# Mutating a nanobody against acetyl-CoA carboxylase

The target is acetyl-CoA carboxylase from Lactobacillaceae, possibly a single domain of it.

Target sequence: MNKDVKIILERIQEHFKRVPNTIYKINVVDDRFDKCYNFFIYIEKRGKRPHSIPLRTIKNYDIDYLKEVISGIKEHYQLTFTYTGFTE

Starting nanobody, numbered sequentially along the chain: QVQLQESGGGLVQPGGSLRLSCAASGFTVDDYFMSWVRQAPGEGREWVSAIIPGSDITYYADSVKGRFTIARDNVKNTLYLLMDSLKSDDTAVYYCAREETSETIGSATIIWGQGTQVTVSS

Co-folded model of the target and the binder:
């Protein structure tokens, strides 16, 4: 198993508790400032401001590598993925 | 209609401070990746700062780290850029930008404001 995938799966397990009335998503950010990809778990509990918790930063700034990591995570979780900061 | 209106620019001396505002309408600021972008005369656009939807997580260009602070007011639906210790190199038109969050990897639509001029000069 890819090391980045393994770490992200472990951190998802820590935070994805399937609490009722709660929306969970994985947000992947293209950080054009530091040239990396950031993974977050987005948590929105009804009646509360949503928040995002960092899962891992992928320093290998290669879109094909990113797609490999995403694919590895999707083999284990049926979470909605959202993408932010991907331009051009 | 989705709109962004920047304000708060002006002429300031080196070492001075300004607060830029970006009033948003037609959408909720907290739902989007919001950023500040600047363009100096004769140069390309430079991404200055960004804030992640639904979080306090922020990003800054190295050129402004420690001097600028991005903030969001969800009650007023407004994005701010607090600029301290201003230098002549900060002279630019500053734009507020909204980036779409997508369920597919790819280029997102960017909504731009009209910009506000910041001039740092003695």
């Amino acid at each position: 198993m890819n090391k980045d995938v393994k770490i992200i799966l472990e951190r998802i397990q820590e935070h994805f508790k399937r609490v009722p009335n709660t929306i969970y998503k994985i947000n992947v950010v293209d950080d054009r400032f530091d040239k990396c990809y950031n993974f977050f778990i987005y948590i929105e509990k009804r009646g509360k401001r949503p928040h995002s918790i960092p899962l891992r930063t992928i320093k290998n700034y290669d879109i094909d590598y990113l797609k490999e990591v995403i694919s590895g995570i999707k083999e284990h979780y049926q979470l909605t993925f959202t993408y932010t900061g991907f331009t051009e | 209609q989705v709109q962004l209106q920047e304000s708060g620019g002006g002429l300031v001396q080196p070492g001075g401070s300004l607060r830029l505002s970006c009033a948003a309408s037609g959408f909720t600021v907290d739902d989007y990746f919001m950023s500040w972008v600047r363009q100096a005369p004769g140069e390309g656009r430079e991404w200055v700062s960004a804030i992640i939807p639904g979080s306090d997580i922020t990003y800054y260009a190295d050129s402004v780290k420690g001097r600028f602070t991005i903030a969001r007011d969800n009650v007023k639906n407004t994005l701010y850029l607090l600029m301290d210790s201003l230098k002549s190199d900060d002279t630019a038109v500053y734009y507020c930008a909204r980036e779409e969050t997508s369920e597919t990897i790819g280029s997102a639509t960017i909504i731009w404001g009209q910009g506000t001029q910041v001039t740092v000069s003695s």

All structures and outcomes here are predicted rather than measured, and real binding may differ.

1. Once Ser55Phe is introduced, the predicted interaction with the target weakens. Ser55, in the binder's CDR2, only grazes target Arg49 and Ser52, and with phenylalanine there the nanobody can no longer be placed reliably. There may be too little room for a ring at this point in the loop. The starting design remains the reference, the best design so far and the one on which each new variant is built.

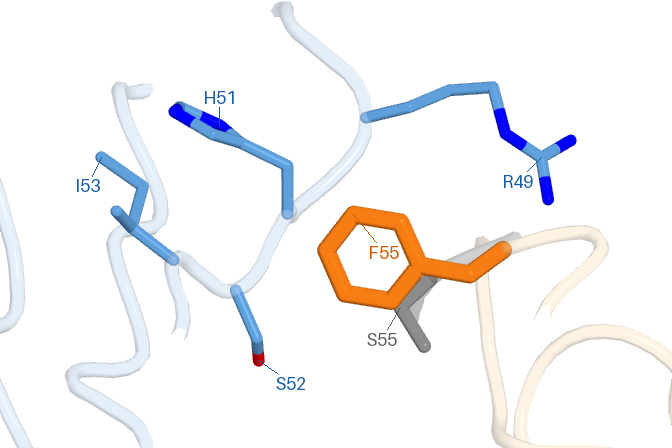
Ser55Phe, with the old side chain in gray, the new one in orange, and target Arg49, His51, Ser52 and Ile53 in blue. Each close-up shows one of several predicted models, with close polar atoms joined by dashes; the description keeps to bonds found in a majority of the models.

2. For the binder carrying Ala50Ser/Asp56Pro, the modelled association is disfavored relative to the reference. In CDR2, Ala50 rests against target Phe33, while Asp56 lies at the fringe of target Arg49. The variant has no dependable binding mode. A hydroxyl beside the aromatic ring could be costly, as could proline's restriction of the backbone, but the two effects cannot be separated.

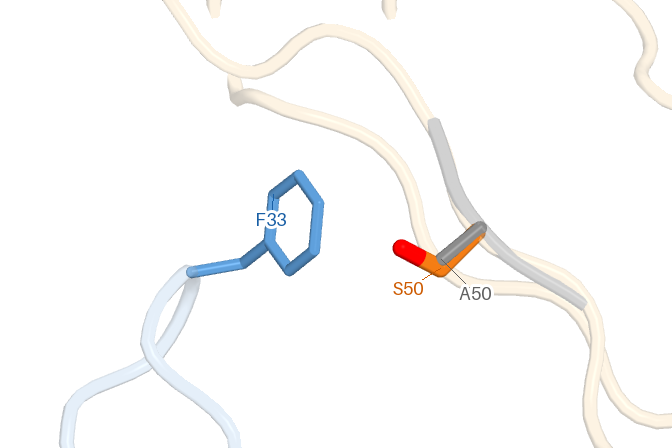
Ala50Ser beside target Phe33, with the variant laid onto the earlier design's pose.

3. As a variant of the reference, Ile57Val is predicted to be about as effective a binder. Ile57 in CDR2 lies against target Phe40 and Pro54, and valine, one carbon smaller, keeps only Phe40. The reach to Pro54 therefore seems to add little. The reference keeps isoleucine.

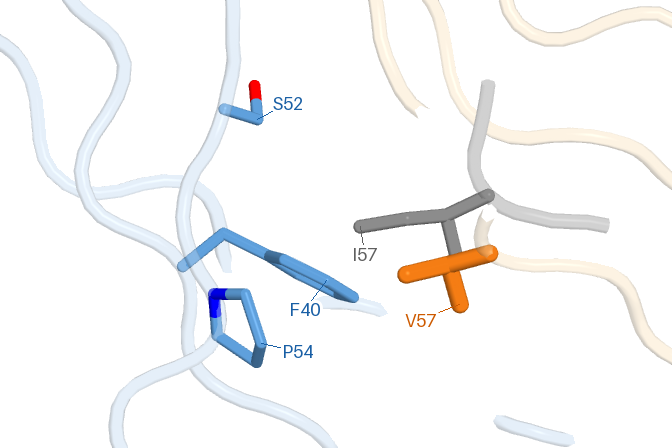
Ile57Val with target Phe40, Ser52 and Pro54.

4. If you make Tyr59His/Glu99Ser, predicted binding goes down. Tyr59 in CDR2 covers target Val29, Asp31 and Phe33 and hydrogen-bonds to Asn38, while Glu99 in CDR3 forms a salt bridge with target Arg32. Histidine has a shorter reach and serine has no charge, so either could be responsible. The variant's placement is too uncertain to show new contacts.

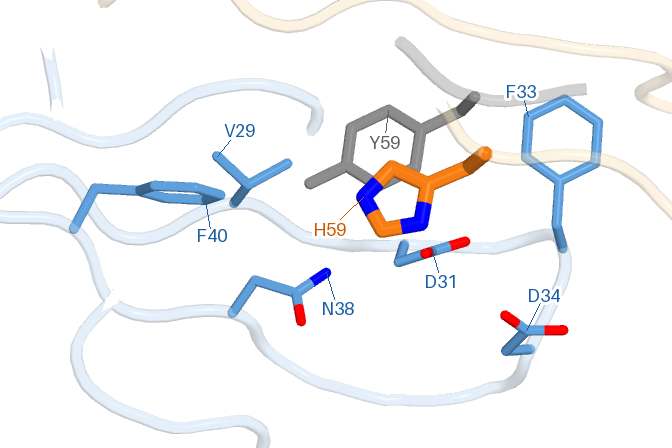
Tyr59His among target Val29, Asp31, Phe33 and Asn38.

5. With Tyr59Gly/Ala108Gly introduced, the computed interaction weakens. Glycine removes the whole side chain that binder Tyr59 lays across target Val29, Asp31 and Phe33. Ala108 in CDR3 makes a main-chain hydrogen bond with target Phe86, which glycine could in principle keep, though from a floppier loop. No reliable complex emerges to show which change matters more.

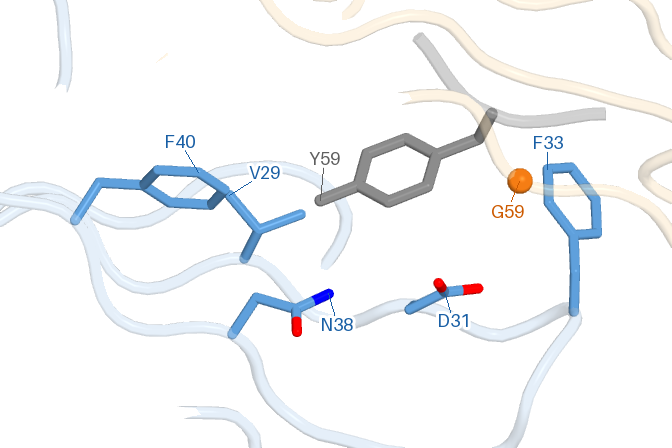
Tyr59Gly with target Val29, Asp31, Phe33, Asn38 and Phe40.

6. For the binder carrying Gly54Phe, the predicted association is strongly favored over the reference. Gly54 in CDR2 merely skims the target stretch from Arg49 to Ser52. Phenylalanine settles against target Tyr42, Pro50 and His51, and its main chain hydrogen-bonds to that of Ser52. A close approach between two positive charges, binder Arg72 and target Arg49, also disappears. The gain plausibly comes from covering a patch of rings that glycine leaves bare. This variant becomes the reference.

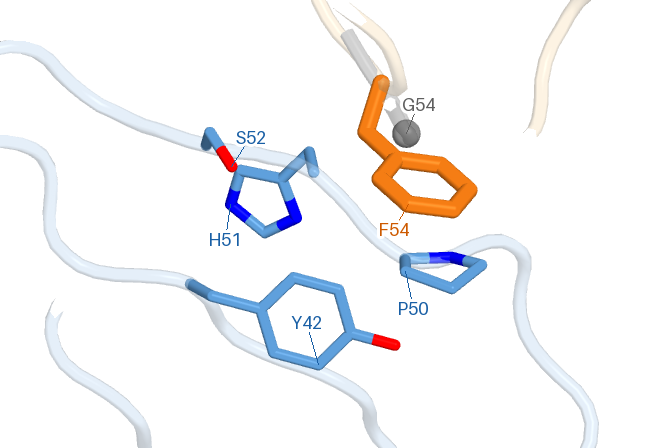
Gly54Phe with target Tyr42, Pro50, His51 and Ser52.

7. As a variant of the new reference, Asp30Leu/Gly106Phe is expected to be a much weaker binder. Asp30 in CDR1 lies along target Arg49 and forms a salt bridge with it, whereas leucine hardly reaches it. In CDR3, Phe106 meets target Ile63 and Phe86, where glycine offers almost no contact, and Glu103 picks up target Thr80. However, binder Phe54 loses its main-chain bond to target Ser52, and binder Ile105 leaves target Lys67. The added packing apparently cannot pay for these losses, though neither mutation is tested alone.

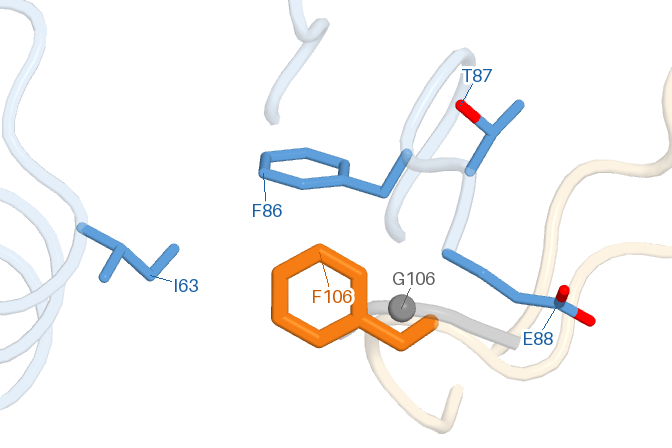
Gly106Phe with target Ile63, Phe86, Thr87 and Glu88.

8. If you make Glu100Met, modelled binding drops sharply. Glutamate and methionine at this CDR3 position both make only marginal contact with target Tyr83, so the contacts do not explain the result. An effect on the loop's own shape or charge is possible.

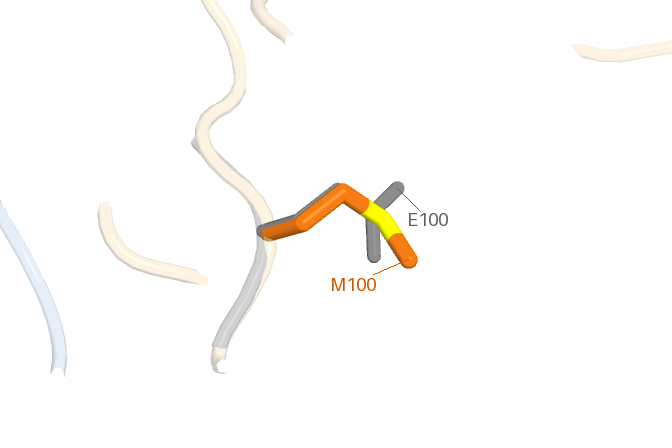
Glu100Met, with no target residue close enough to be drawn.

9. Once Phe54Gly/Glu99Tyr is introduced, the predicted interaction weakens greatly. Returning binder position 54 to glycine gives up the packing against target Tyr42, Pro50 and His51 and the bond to Ser52, undoing the gain of variant 6. Binder Tyr99 trades the salt bridge with target Arg32 for contact with Gly85. The neighboring interface loosens too: binder Trp47 comes off target Arg32, and binder Ala50 and Tyr59 come off target Phe33.

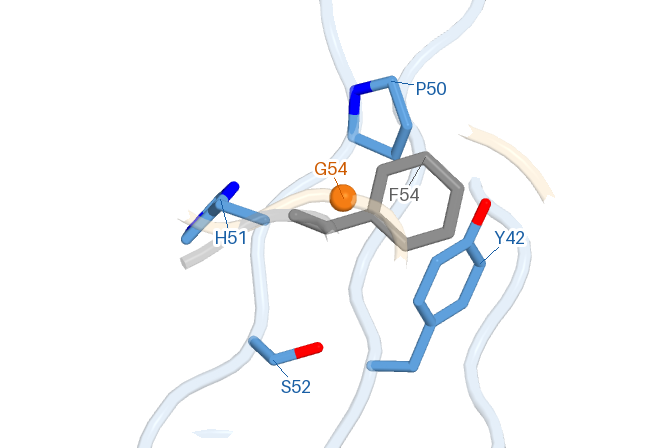
Phe54Gly with target Tyr42, Pro50, His51 and Ser52.

10. For the binder carrying Phe54Tyr/Glu99Tyr, the computed association is disfavored relative to the reference. Binder Tyr54 still covers target Tyr42, Pro50 and His51 but lacks the main-chain bond to Ser52, and binder Arg72 again approaches target Arg49. Binder Tyr99 loses the bridge to target Arg32 and only brushes Gly85 and Thr87. The setback is smaller than in variant 9, which differs only at position 54, so a ring there again appears preferable to glycine.

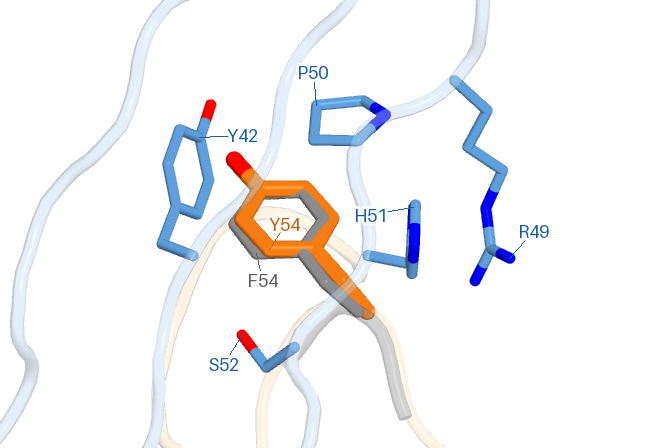
Phe54Tyr with target Tyr42, Arg49, Pro50, His51 and Ser52.

11. As a variant of the reference, Ala108Ser is predicted to be a weaker binder. In the current reference, Ala108 of CDR3 is only in glancing contact with target Phe86, and serine adds a hydrogen bond to that residue's backbone. The contacts alone would thus suggest a gain. Perhaps the bond does not repay the cost of stripping water from the hydroxyl.

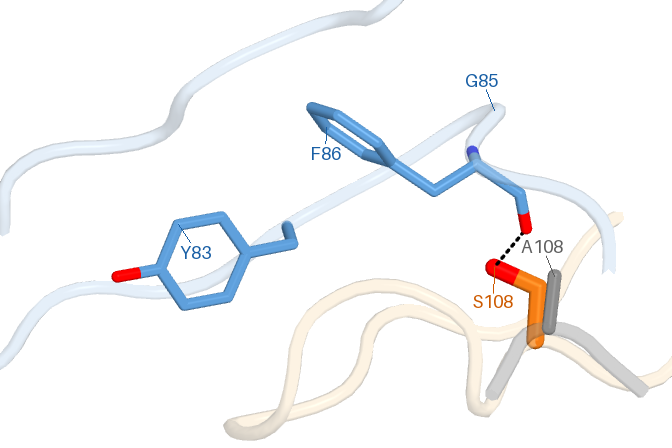
Ala108Ser with target Tyr83, Gly85 and Phe86.

12. If you make Ala50Glu/Glu103Ser, expected binding falls steeply. Binder Ala50 sits against target Phe33, while Glu103 in CDR3 just skirts the target from Thr80 to Tyr83. The variant finds no convincing position on the target. Forcing a larger, charged side chain against an aromatic ring is the likelier cause, but Glu103Ser may contribute.

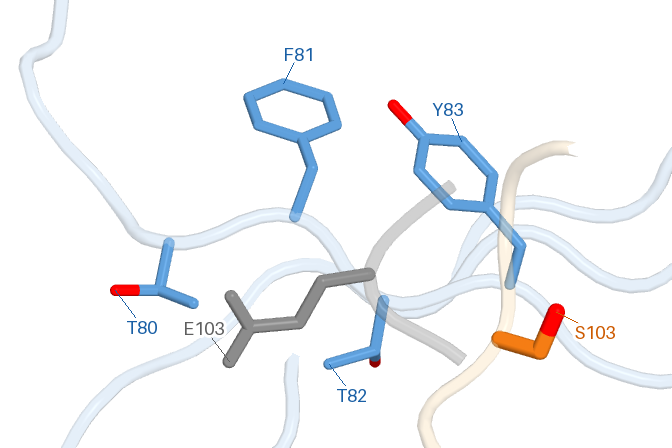
Glu103Ser near target Thr80, Phe81, Thr82 and Tyr83, with the variant laid onto the earlier design's pose.

13. Once Ile105Glu is introduced, the modelled interaction weakens severely. Ile105 in CDR3 nestles among Lys67 of a target helix and the rings of target Tyr83 and Phe86. With glutamate, the arrangement of the complex becomes uncertain. The nearby lysine might seem to invite an acid, but the site probably acts as a hydrophobic pocket in which a carboxylate is costly to bury.

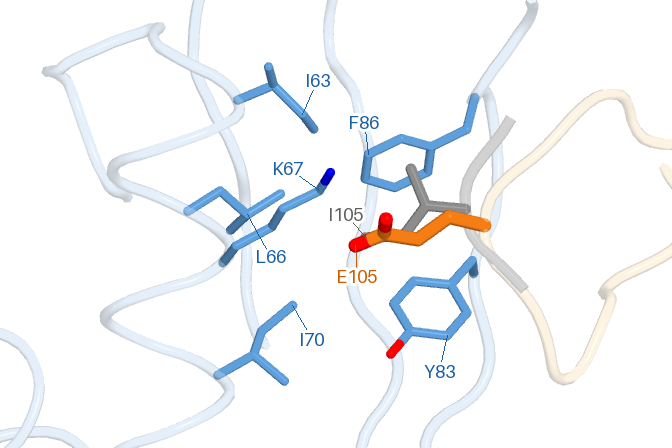
Ile105Glu with target Ile63, Leu66, Lys67, Ile70, Tyr83 and Phe86.

14. For the binder carrying Tyr59Lys/Thr104Val, the predicted association is favored over the reference. Binder Lys59 gives up tyrosine's contacts with target Val29 and Asn38, but still lies against Asp31 and Phe33 and forms salt bridges with Asp31 and Asp34. Binder Asp62 no longer sits close to the like-charged target Asp34, and binder Pro53 meets target Thr84. Position 104 in CDR3 only grazes target Tyr83 with either side chain. Charge pairing at the acidic patch is the natural reading, although no variant isolates it. Both mutations pass into the new reference.

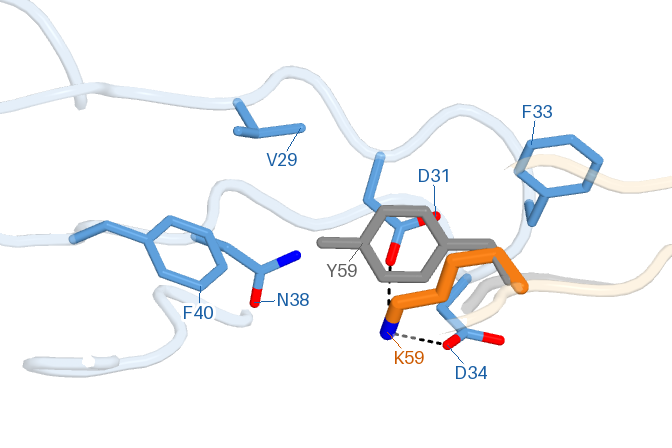
Tyr59Lys among target Val29, Asp31, Phe33, Asp34 and Asn38.

15. As a variant of this reference, Thr28Trp/Thr101Asn is computed to be a weaker binder. Thr28 in CDR1 has no stable partner, and tryptophan reaches target Arg49 and Pro50. In CDR3, Asn101 keeps threonine's hydrogen bond to target Thr84 but not its packing against Thr82. Binder Phe33 gains target Val29, yet binder Pro53 leaves target Thr84, binder Lys59 loses its packing against target Asp31, and framework Lys65 loses its salt bridge to target Asp34. These scattered losses seem to outweigh the new contacts.

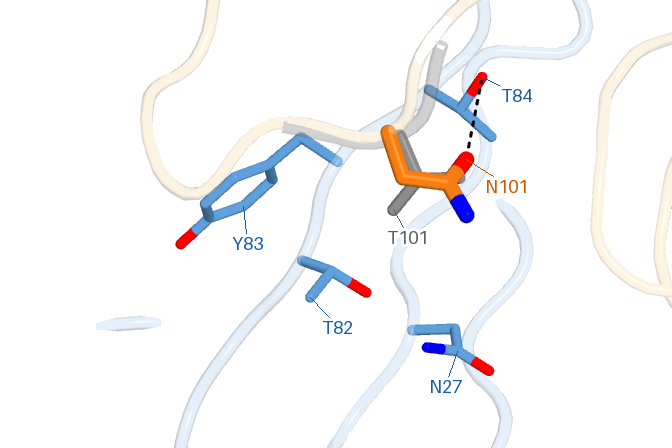
Thr101Asn with target Asn27, Thr82, Tyr83 and Thr84.

16. If you make Phe54His/Glu99His, predicted binding goes down a long way. Binder His54 reproduces phenylalanine's contacts, including the main-chain bond to target Ser52, whereas His99 loses the bridge to target Arg32 and scarcely meets Gly85. Binder Phe33 again gains target Val29 as binder Pro53 leaves target Thr84. The lost salt bridge is the main suspect, though the more polar ring at position 54 could also cost something.

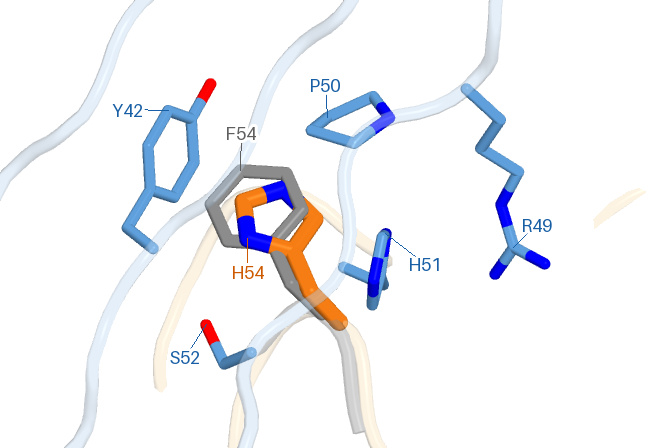
Phe54His with target Tyr42, Arg49, Pro50, His51 and Ser52.

17. With Glu99Thr/Glu100Thr introduced, the computed interaction weakens greatly. Binder Thr99 has no charge to pair with target Arg32 and only skims Gly85 and Thr87. Binder Thr100 stays peripheral like the glutamate it replaces, lying loosely by target Tyr83 and now also Thr84 and Gly85. The broken salt bridge probably matters, but variant 8 shows that changing position 100 alone can be very costly too.

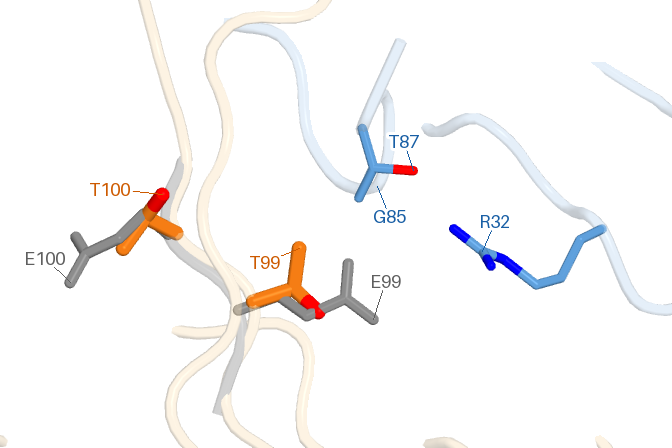
Glu99Thr/Glu100Thr with target Arg32, Gly85 and Thr87.

18. For the binder carrying Phe33Gln, the modelled association is favored over the reference. This CDR1 residue leans on target Thr84 both before and after the mutation. Elsewhere, binder Glu103 gains contact with target Thr80, and binder Pro53 loses target Thr84. These small shifts do not clearly explain the gain, although a flexible polar side chain may suit the surroundings of a threonine better than a phenyl ring does. The variant becomes the reference.

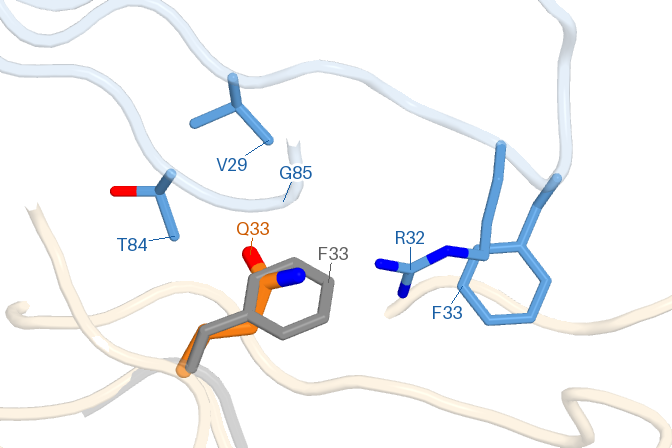
Binder Phe33Gln with target Val29, Arg32, Phe33, Thr84 and Gly85.

19. As a variant of that reference, Val104Phe is expected to be a weaker binder. The larger CDR3 side chain engages target Tyr83 no more than valine does, and its neighbor Glu103 loses contact with target Thr80. The ring may disturb the loop while finding nothing new to cover. Valine stays.

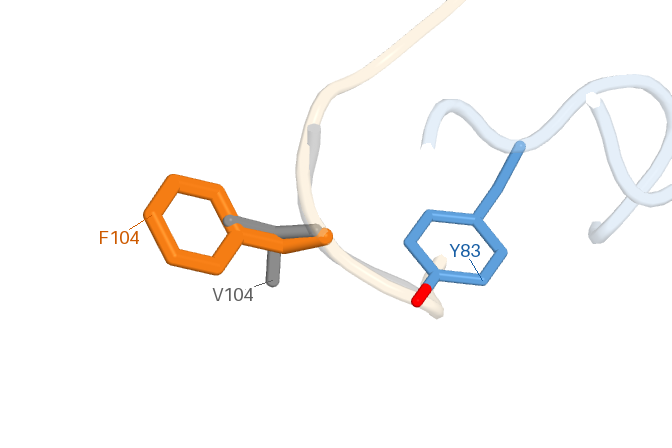
Val104Phe beside target Tyr83.

The best design overall is variant 18, which carries Phe33Gln/Gly54Phe/Tyr59Lys/Thr104Val. It is predicted to bind far better than the starting nanobody, and its interface is modelled with confidence.

Final sequence: QVQLQESGGGLVQPGGSLRLSCAASGFTVDDYQMSWVRQAPGEGREWVSAIIPFSDITKYADSVKGRFTIARDNVKNTLYLLMDSLKSDDTAVYYCAREETSEVIGSATIIWGQGTQVTVSS

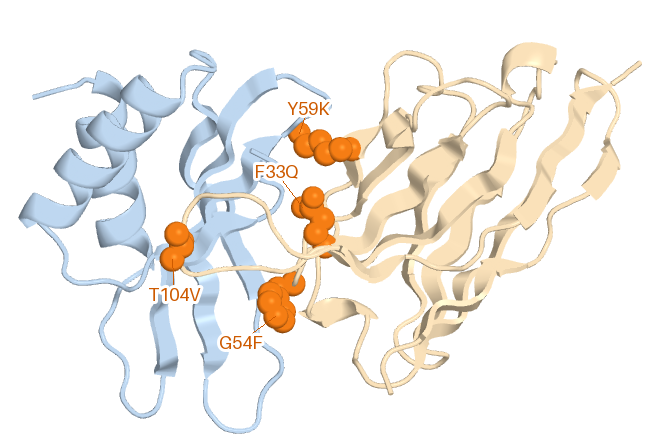
The whole final complex, with the target in pale blue, the binder in pale orange and the side chains that differ from the start as orange spheres.

Against this target, the predictions favor nonpolar side chains at a few specific sites. Binder position 54 prefers a ring over target Tyr42, Pro50 and His51, with phenylalanine the best supported choice. Position 105 suits isoleucine against target Lys67, Tyr83 and Phe86, position 50 suits a small nonpolar residue beside target Phe33, and position 57 accepts isoleucine or valine against target Phe40.

Around these sites, the models favor complementary charges: binder Lys59 for target Asp31 and Asp34, binder Lys65 for that same Asp34, binder Glu99 for target Arg32, and binder Asp30 for target Arg49. Every variant lacking Glu99 fares worse, although the evidence for all these charge pairs comes from double mutations. Glutamine is preferred to phenylalanine at binder position 33, and Glu100 is worth keeping despite its slight contact. CDR3 also lines up along target Tyr83 to Thr87 through hydrogen bonds from binder Thr101, Ser102, Ser107 and Ala108.

The predictions argue against an acid at binder position 105 and probably at 50, phenylalanine at 55 or 104, and serine at 108. They also caution against judging a mutation by its new contacts alone, since the variants with added rings at 28 or 106 gain packing, lose a salt bridge elsewhere, and are expected to bind less well.